Review of a minibinder against bacterial deoxyuridine 5'-triphosphate nucleotidohydrolase

Target sequence: MLKVKLQRLHPNALIPAYQSAGASGFDLCALESLEIAPKSVGLVRTGLALELEKGYEVQVRSRSGLALKHQIVVLNSPGTIDSDYRGELQVILMNLGDVPFSIKAGDRIAQGVLCRIFQADFALSTELEATQRGTKGFGSSGV

Starting binder sequence: GKEKEKEIKKEFEKGLEELKKMLKSQGKGEKFIDYVISKLKELYELIKKGEEVLEKARKFFQKIRNRTPNKIQVKIAQILLKAYEKYKKLN

Folding the sequences together gives this model.
């Protein structure tokens, strides 16, 4: 378990929770109610800020239930929250459906995934070790 | 009328200058910044004309999602949504 400091920027912000011990993502909840028109975009405030240590990020991802049942996705998934960002977390939702989507304050509208990341130290080389894949790209794997 | 369109354009351009500053602070190069600004101007003109913009906006966000943090993309969305809502009220 990694300790992450959380700041509630507004009294009505809900504290994130994992739905189960094995869950990879914690819920992000809407601070305020709003409606997203069909084929349109909305910005959803969470009222929260995080303090991440260097070497970590949070990815903002869609909830699969919203995507399947309501055609609501996070437009820029995964939306990266860098370790030096201290501002309010906001979620960009896109309504791909044909009906308005209503959000009530407190609704779970996205998920956050805490990820360890590494920066590469690049070393220029004139040759690379051979592999069975070699230089075969998209055609060799069927994608 | 024309005075309200001038105000909307002024606010849009202010948003672009703020975004440019944010992109520079992220260490983005001039070519990438120019690309982002040019695309926002293109989307703004579609919004002004009342033309369909969602698919072009989606493709733009997809192209930049791995090159910018969420806060930059939120700022971009704010700029576009503000313009969209204001032109919607003019009609």
């Amino acid at each position: 378990m990694l300790k992450v400091k959380l700041q509630r920027l507004h009294p009505n912000a809900l504290i994130p929770a994992y739905q189960s011990a094995g869950a990879s993502g914690f819920d992000l909840c809407a601070l305020e109610s709003l409606e997203i028109a069909p084929k349109s975009v909305g910005l959803v405030r969470t009222g929260l800020a995080l303090e991440l240590e260097k070497g970590y990020e949070v990815q903002v991802r869609s909830r699969s239930g919203l995507a399947l049942k309501h055609q609501i996705v996070v437009l820029n998934s995964p939306g990266t929250i860098d370790s030096d960002y201290r501002g309010e977390l906001q979620v960009i939702l896109m309504n791909l459906g044909d009906v308005p989507f209503s959000i009530k304050a407190g609704d779970r509208i996205a998920q956050g995934v805490l990820c360890r990341i590494f920066q590469a130290d690049f070393a220029l080389s004139t040759e690379l070790e051979a592999t069975q894949r070699g230089t075969k790209g998209f055609g060799s794997s069927g994608v | 009328g024309k005075e309200k369109e001038k105000e909307i354009k002024k606010e849009f351009e202010k948003g672009l200058e703020e975004l440019k500053k944010m992109l520079k602070s992220q260490g983005k190069g001039e070519k990438f910044i120019d690309y982002v600004i040019s695309k926002l101007k293109e989307l703004y003109e579609l919004i002004k004309k009342g033309e369909e913009v969602l698919e072009k906006a989606r493709k733009f966000f997809q192209k930049i999602r791995n090159r910018t943090p969420n806060k930059i993309q939120v700022k971009i969305a704010q700029i576009l949504l503000k313009a969209y809502e204001k032109y919607k009220k003019l009609n």

All structures and changes in binding described here are computational predictions that no measurement has confirmed.

Round 1 puts glutamate in place of the binder's Tyr84 and glutamine in place of its Glu85, both in helix 4 and neither in steady contact with the target. With these mutations, the target is predicted to be engaged better than by the starting design, and the variant becomes the running best. Neither new side chain settles against the target, so the contacts do not explain the gain.

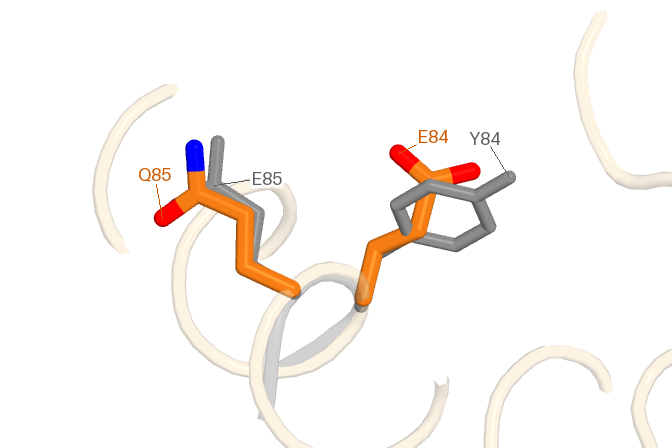
Glutamate in place of Tyr84 and glutamine in place of Glu85, with old side chains gray and new ones orange; target residues, blue in the close-ups, are too distant to appear here. Throughout, dashed lines are the polar contacts of just the one model drawn; the text follows the consensus of the predictions, so the two can differ.

Round 2 puts glutamate in place of Lys71, a helix 4 residue that rests against the target's Tyr85. The prediction is enhanced binding, and the mutation is carried forward. Glu71 rests against the same tyrosine. The reversed charge may suit the surroundings better, but no new contact shows why.

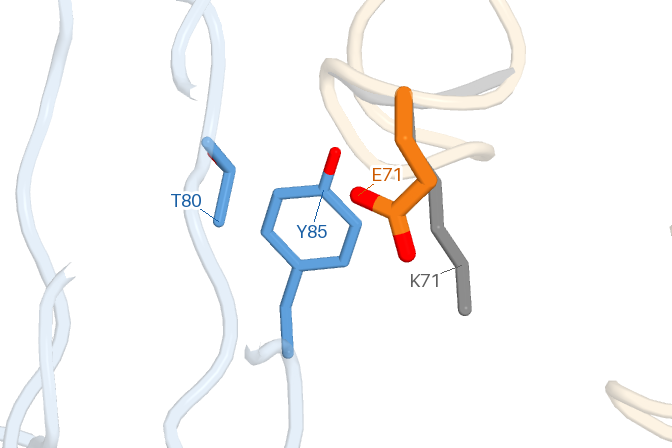
Glutamate in place of Lys71, with the target's Thr80 and Tyr85.

Round 3 puts aspartate in place of Lys24, away from the interface in helix 1, and lysine in place of Asn70 in helix 4. Asn70 hydrogen-bonds to the target's Asn76 and Gln90 backbone, lies against its Gly79 and Ile81, and forms a main-chain hydrogen bond with its Thr80. Set against the running best, this variant is predicted to be a far weaker binder and is dropped. It cannot be placed reliably on the target. Losing the well-connected amide at 70 is the likelier cause, though the mutations are not separated here.

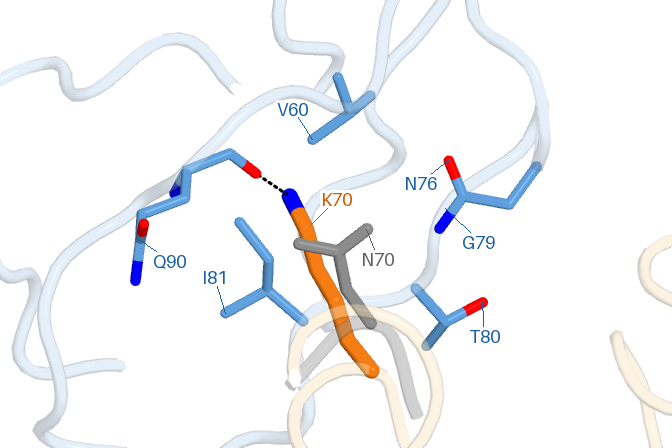
Lysine in place of Asn70, with the target's Val60, Asn76, Gly79, Thr80, Ile81 and Gln90.

Round 4 puts methionine in place of Arg65 in helix 3 and arginine in place of Leu81 in helix 4. Arg65 hydrogen-bonds to the backbone of the target's Ser77, while Leu81 grazes the target's Val41, Gly42 and Leu43. Once both are introduced, the binder is expected to hold much more weakly, so neither stays. Met65 leans on the target's Asn76 but cannot donate the lost hydrogen bond, and Arg81 brings a charge beside the nonpolar Val41 and Leu43. Either could be costly.

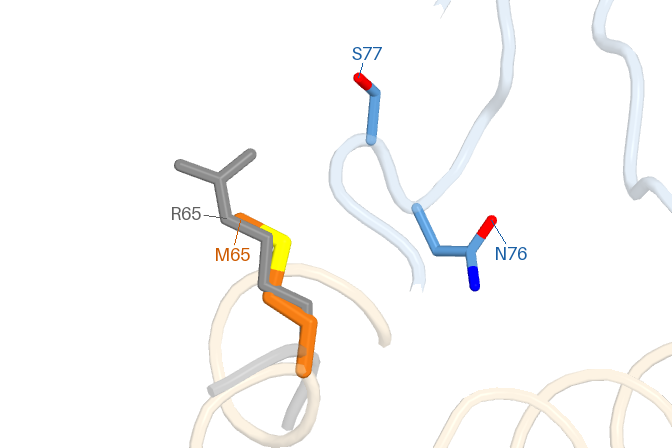
Methionine in place of Arg65, with the target's Asn76 and Ser77.

Round 5 puts lysine in place of Arg65 and proline in place of Leu81, again changing the partner of the target's Ser77 and the light contact near its Val41. In the model, the pair appears to impair binding severely and is discarded. No dependable bound arrangement emerges. Proline lacks the backbone hydrogen a helix needs and may distort helix 4, so this says little about lysine at 65.

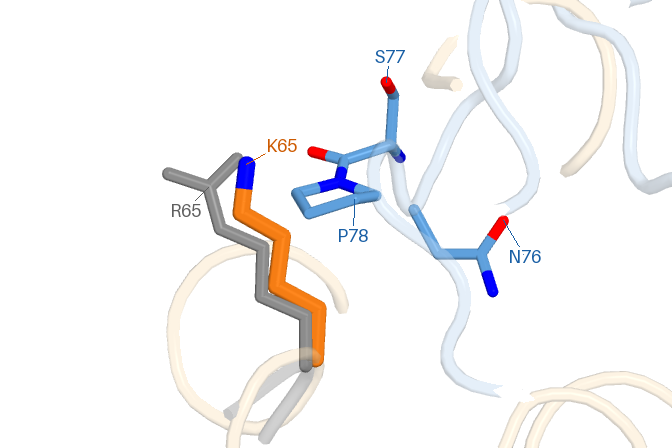
Lysine in place of Arg65, with the variant laid onto the earlier design's pose beside the target's Asn76, Ser77 and Pro78.

Round 6 puts methionine in place of Gln73, which hydrogen-bonds to the target's Asn76 from helix 4, and lysine in place of the lightly engaged Leu81. The target is predicted to be engaged worse than by the running best, which stands. Met73 still touches Asn76 but loses the bond, while Lys81 gains hydrogen bonds to the target's Ser40 and Val41 backbone. Those new bonds apparently do not repay the loss at 73, the removal of leucine, or both.

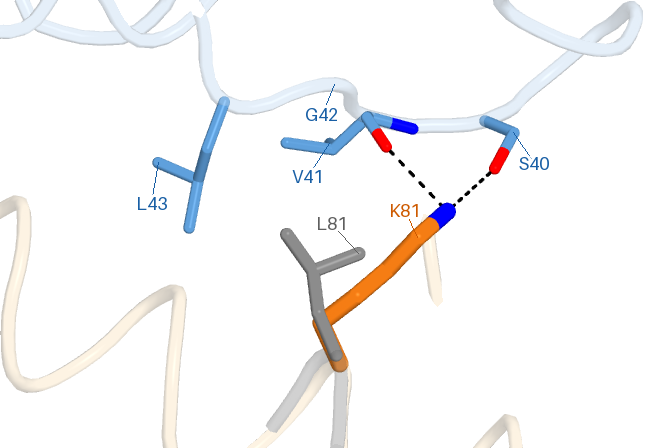
Lysine in place of Leu81, with the target's Ser40, Val41, Gly42 and Leu43.

Round 7 puts arginine in place of Phe61, which lies against the target's Leu75 from helix 3, and leucine in place of Glu71, beside the target's Tyr85. The predicted call is sharply reduced binding, and both are rejected. The model finds no convincing placement for the binder. A charged group is plausibly a poor partner for Leu75, but the helpful glutamate disappears at the same time.

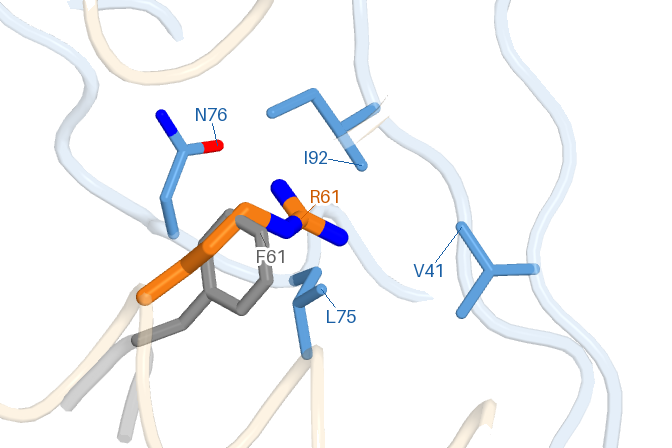
Arginine in place of Phe61, with the variant laid onto the earlier design's pose beside the target's Val41, Leu75, Asn76 and Ile92.

Round 8 puts glutamine in place of Arg65, the partner of the target's Ser77 backbone. The variant is predicted to be about equivalent to the running best, and arginine stays. Gln65 makes the same hydrogen bond, which suggests that a donor able to reach this backbone matters more than a positive charge.

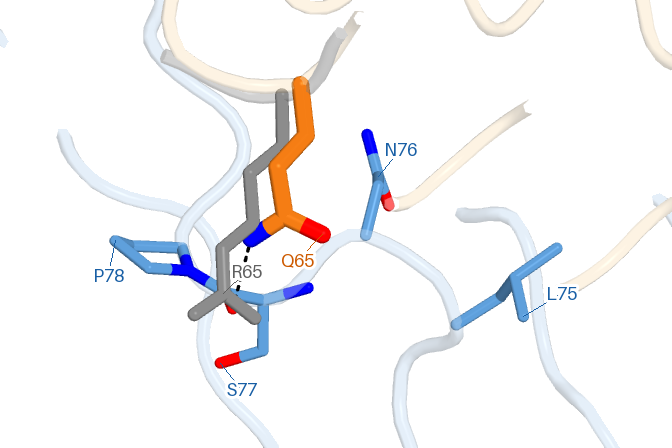
Glutamine in place of Arg65, with the target's Leu75, Asn76, Ser77 and Pro78.

Round 9 puts lysine in place of Pro69, a loop residue that brushes the target's Thr80 and Asp82, and serine in place of Asn70, which links the target's Asn76, Thr80 and Gln90. The binder becomes a far weaker one in the prediction, and the pair is dropped. Lys69 forms salt bridges with the target's Asp82 and Asp84, and the binder's Leu81 settles against the target's Leu43. Ser70, however, retains contact only with Thr80. Serine is probably too short to span this site, and losing proline may also loosen the loop.

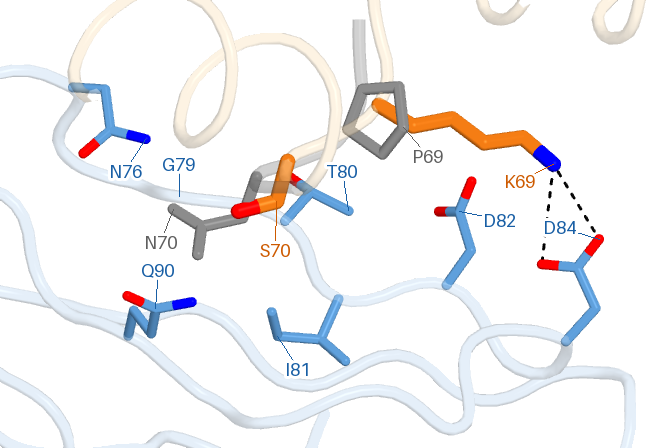
Serine in place of Asn70 and lysine in place of Pro69, with the target's Asn76, Gly79, Thr80, Ile81, Asp82, Asp84 and Gln90.

Round 10 puts methionine in place of Phe61, next to the target's Leu75. The modeled mutation appears to leave binding essentially unaffected, so phenylalanine remains. Met61 covers the same leucine, implying that a sizable nonpolar side chain is enough and an aromatic ring is optional.

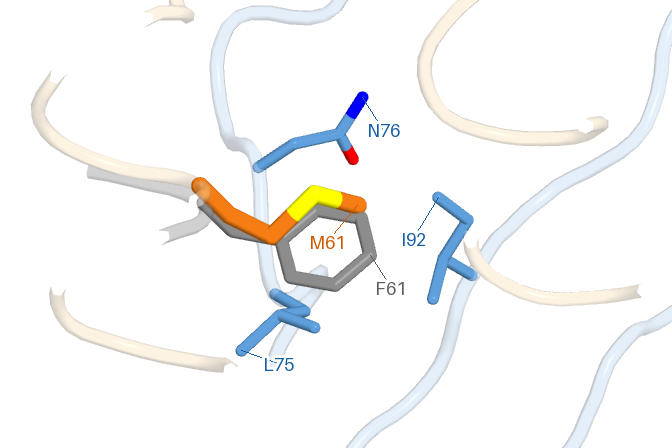
Methionine in place of Phe61, with the target's Leu75, Asn76 and Ile92.

Round 11 puts glutamine in place of Asn70 and histidine in place of Gln73, both of which hydrogen-bond to the target's Asn76. With these in place, the target is predicted to be engaged better, and the variant becomes the running best. Gln70 keeps all of asparagine's contacts and also reaches the target's Val60. His73 preserves the bond to Asn76, and the binder's Arg65 now lies against the target's Pro78. The longer amide may fill the site more fully, though histidine may share the credit.

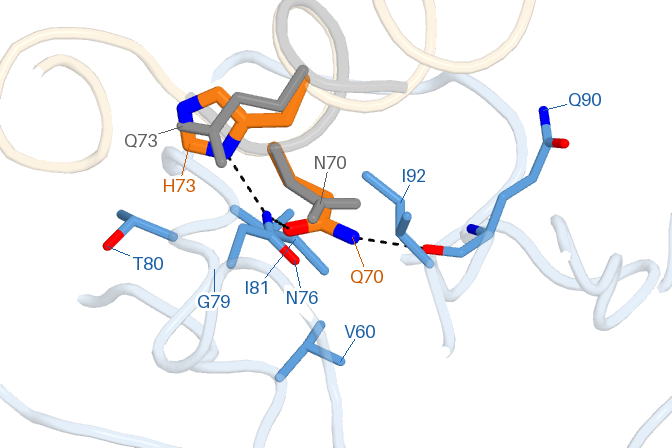
Glutamine in place of Asn70 and histidine in place of Gln73, with the target's Val60, Asn76, Gly79, Thr80, Ile81, Gln90 and Ile92.

Round 12 puts histidine in place of Phe61, against the target's Leu75, and tyrosine in place of His73, bonded to the target's Asn76. The prediction is greatly reduced binding, and neither is kept. His61 still meets Leu75, and Tyr73 touches Asn76 and the target's Ile92 without the hydrogen bond. The binder's Arg65 and Gln70 also lose the target's Pro78 and Val60, respectively. The bulkier tyrosine may unseat its neighbors, while histidine offers Leu75 a more polar surface.

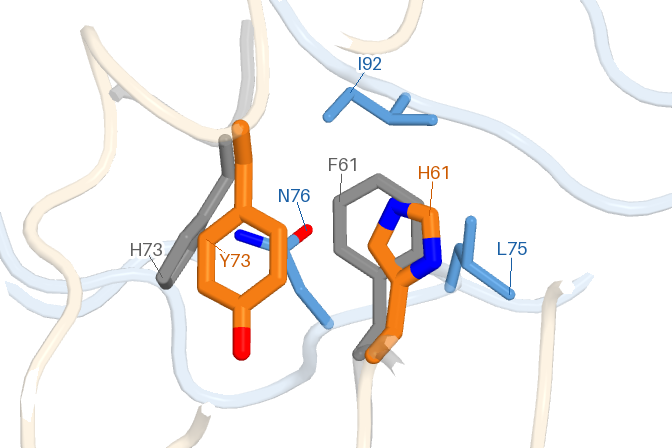
Tyrosine in place of His73 and histidine in place of Phe61, with the target's Leu75, Asn76 and Ile92.

Round 13 puts asparagine in place of Pro69, near the target's Thr80 and Asp82, and aspartate in place of Val74, which nestles from helix 4 against the target's Leu43, Gln90 and Ile92. This variant is computed to bind far more weakly than the running best and is set aside. Asn69 gains a hydrogen bond to Asp82, but Asp74 touches only Gln90. The binder's Gln70 loses the target's Val60, and its Gln78 loses Leu43. A carboxylate on this nonpolar patch is the likely problem, although the loop mutation may contribute.

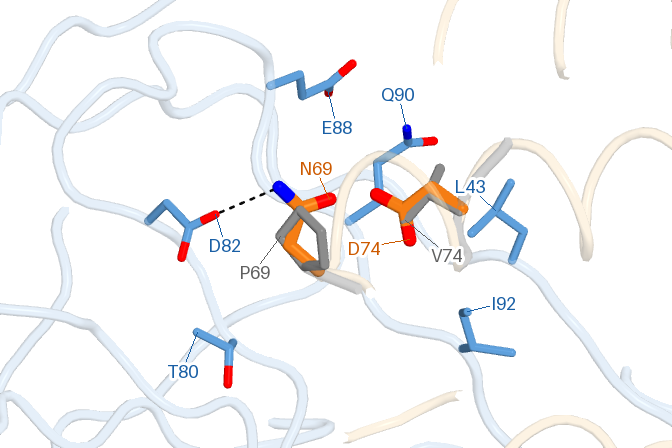
Aspartate in place of Val74 and asparagine in place of Pro69, with the target's Leu43, Thr80, Asp82, Glu88, Gln90 and Ile92.

Round 14 puts methionine in place of Ala57, a helix 3 residue with no lasting target contact, and lysine in place of Gln70, which reaches from the target's Asn76 to its Val60 and Gln90. Once they are introduced, predicted binding is much weaker, and both are discarded. Met57 finds the target's Val41, but Lys70 holds only the bond to the Gln90 backbone, and the binder's Arg65 leaves the target's Pro78. The losses around 70 probably outweigh anything methionine adds.

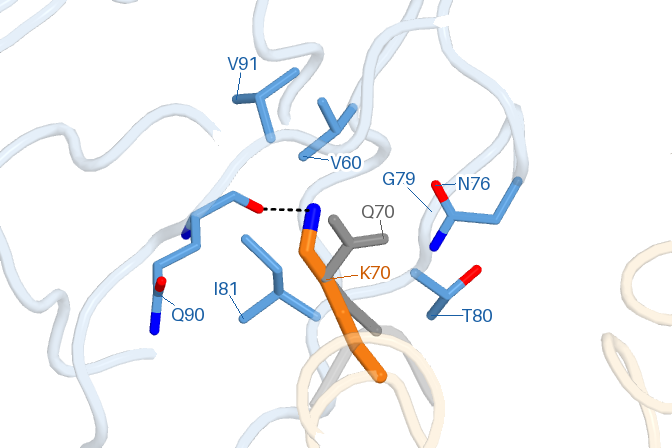
Lysine in place of Gln70, with the target's Val60, Asn76, Gly79, Thr80, Ile81, Gln90 and Val91.

Round 15 puts arginine in place of Glu52, a loop residue with no steady partner, and tryptophan in place of Leu54, which touches the target's Lys39 and Met94 from helix 3. The modeled pair appears to enhance binding and is carried forward. Trp54 lies against the target's Ser40, Val41 and Leu75, Arg52 takes over the contact with Lys39, and the binder's Phe61 gains the target's Asn76. The broad ring plausibly covers more nonpolar surface, but its share of the gain is not isolated.

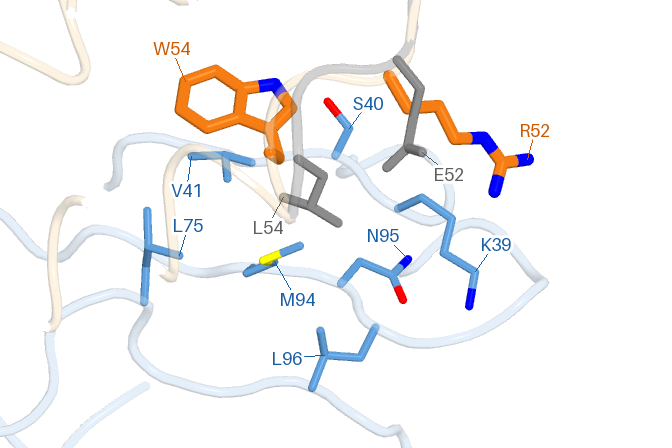
Tryptophan in place of Leu54 and arginine in place of Glu52, with the target's Lys39, Ser40, Val41, Leu75, Met94, Asn95 and Leu96.

Round 16 puts leucine back in place of Trp54, which covers the target's Ser40, Val41 and Leu75, and asparagine in place of His73, bonded to the target's Asn76. The target is predicted to be engaged far worse, so the running best stands. Leu54 reaches only the target's Lys39 and Ser40, and Asn73 touches Asn76 without bonding to it. Both smaller side chains seem to fall short, and the loss cannot be divided between them.

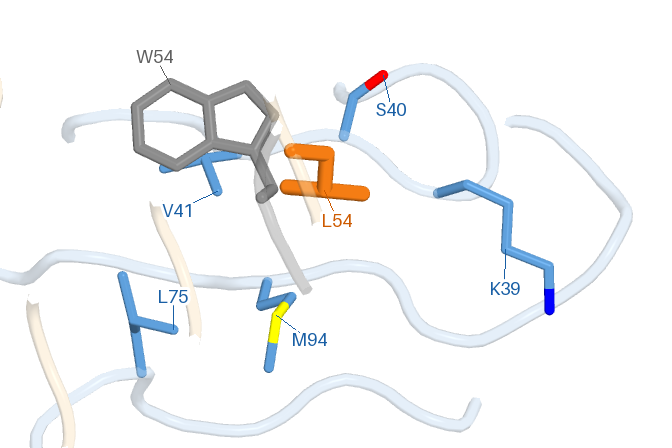
Leucine in place of Trp54, with the target's Lys39, Ser40, Val41, Leu75 and Met94.

Round 17 puts aspartate in place of Glu30, off the interface in helix 2, and lysine in place of Gln70, whose partners include the target's Asn76. The predicted call is a steep reduction in binding, and the pair is dropped. Asp30 stays clear of the target, and Lys70 keeps all of glutamine's contacts except the hydrogen bond to Asn76. Suspicion falls on that missing bond and the added charge.

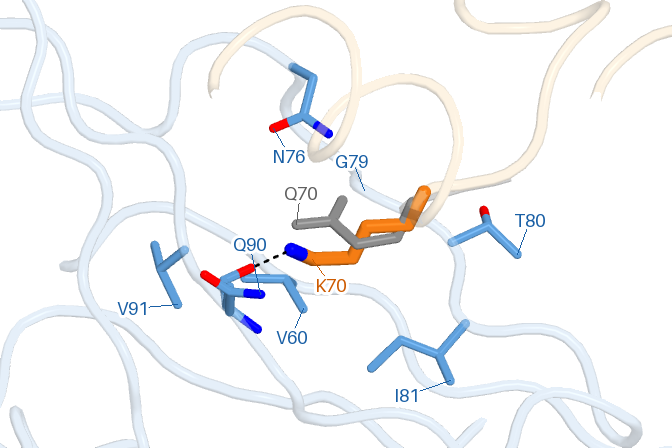
Lysine in place of Gln70, with the target's Val60, Asn76, Gly79, Thr80, Ile81, Gln90 and Val91.

Round 18 puts histidine in place of Glu84, which now just grazes the target's Ser40. The variant is predicted to bind about as well as the running best, and glutamate stays. His84 makes no sustained contact. The negative charge introduced here in round 1 thus seems dispensable, at least in this design.

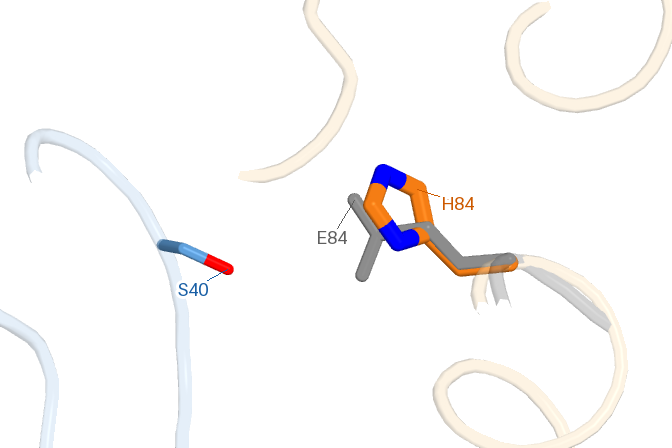
Histidine in place of Glu84, with the target's Ser40.

Round 19 puts lysine in place of Gln70 on its own, removing the amide that bonds to the target's Asn76 and Gln90 backbone. The binder is predicted to become far weaker, and glutamine is retained. Lys70 keeps the backbone bonds and still fits against the target's Val60, Gly79 and Ile81, but the Asn76 bond is gone, and the binder's Phe61 also loses Asn76. This mutation alone is enough for a large predicted loss. An amide can both donate and accept hydrogen bonds, whereas lysine only donates and probably pays to bring its charge into a partly nonpolar site.

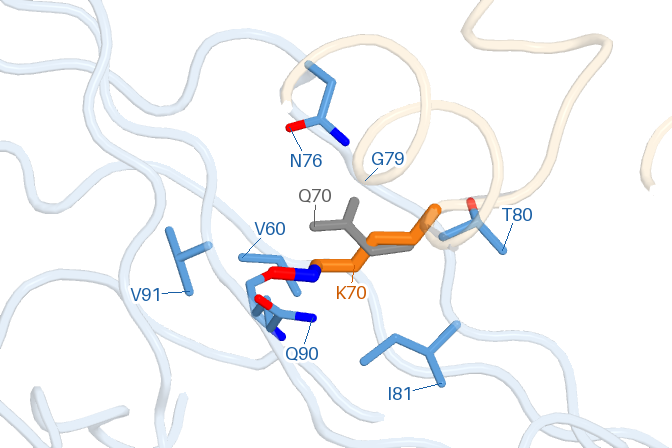
Lysine in place of Gln70, with the target's Val60, Asn76, Gly79, Thr80, Ile81, Gln90 and Val91.

The best design overall comes from round 15. It differs from the start by Arg52, Trp54, Gln70, Glu71, His73, Glu84 and Gln85, and is predicted to bind far better, with a confidently modeled interface.

Final binder sequence: GKEKEKEIKKEFEKGLEELKKMLKSQGKGEKFIDYVISKLKELYELIKKGERVWEKARKFFQKIRNRTPQEIHVKIAQILLKAEQKYKKLN

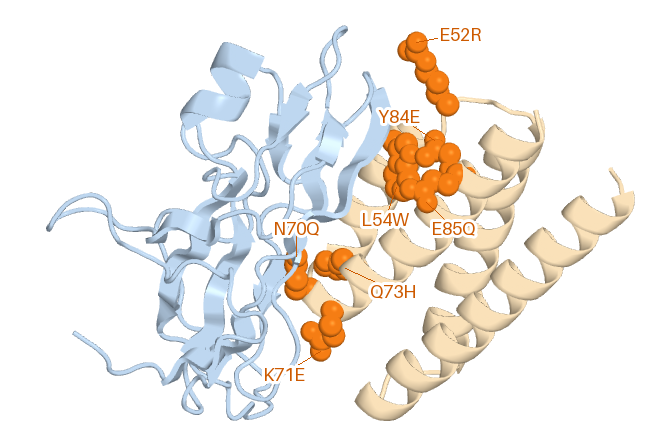
The whole final complex, with the target pale blue, the binder pale orange and the side chains that differ from the start as orange spheres.

The predictions favor a binder whose helices 3 and 4 supply hydrogen bonds around the target's Asn76 and cover the nonpolar surface beside it. The best-supported requirement is a neutral amide at binder position 70, with glutamine in the best design, bonding to Asn76 and the Gln90 backbone while the main chain bonds to Thr80. Histidine or glutamine at 73 also bonds to Asn76. Every variant lacking that bond fares worse, though each carries another mutation. Position 65 accepts arginine or glutamine as a donor to the target's Ser77 backbone.

For nonpolar cover, the predictions favor phenylalanine or methionine at binder position 61 against the target's Leu75, valine at 74 against its Leu43 and Ile92, and leucine at 81 near its Val41. They also favor tryptophan at 54 together with arginine at 52, and glutamate over lysine at 71. The binder's Arg58, Ala77 and Gln78 complete the interface but are untested.

The clearest thing to avoid is lysine at 70. On the weaker evidence of paired mutations, the predictions also disfavor serine at 70, charged or polar replacements at 61, 74 and 81, and proline within helix 4. New salt bridges or hydrogen bonds from positions 69 and 81 do not rescue variants that also give up the central contacts.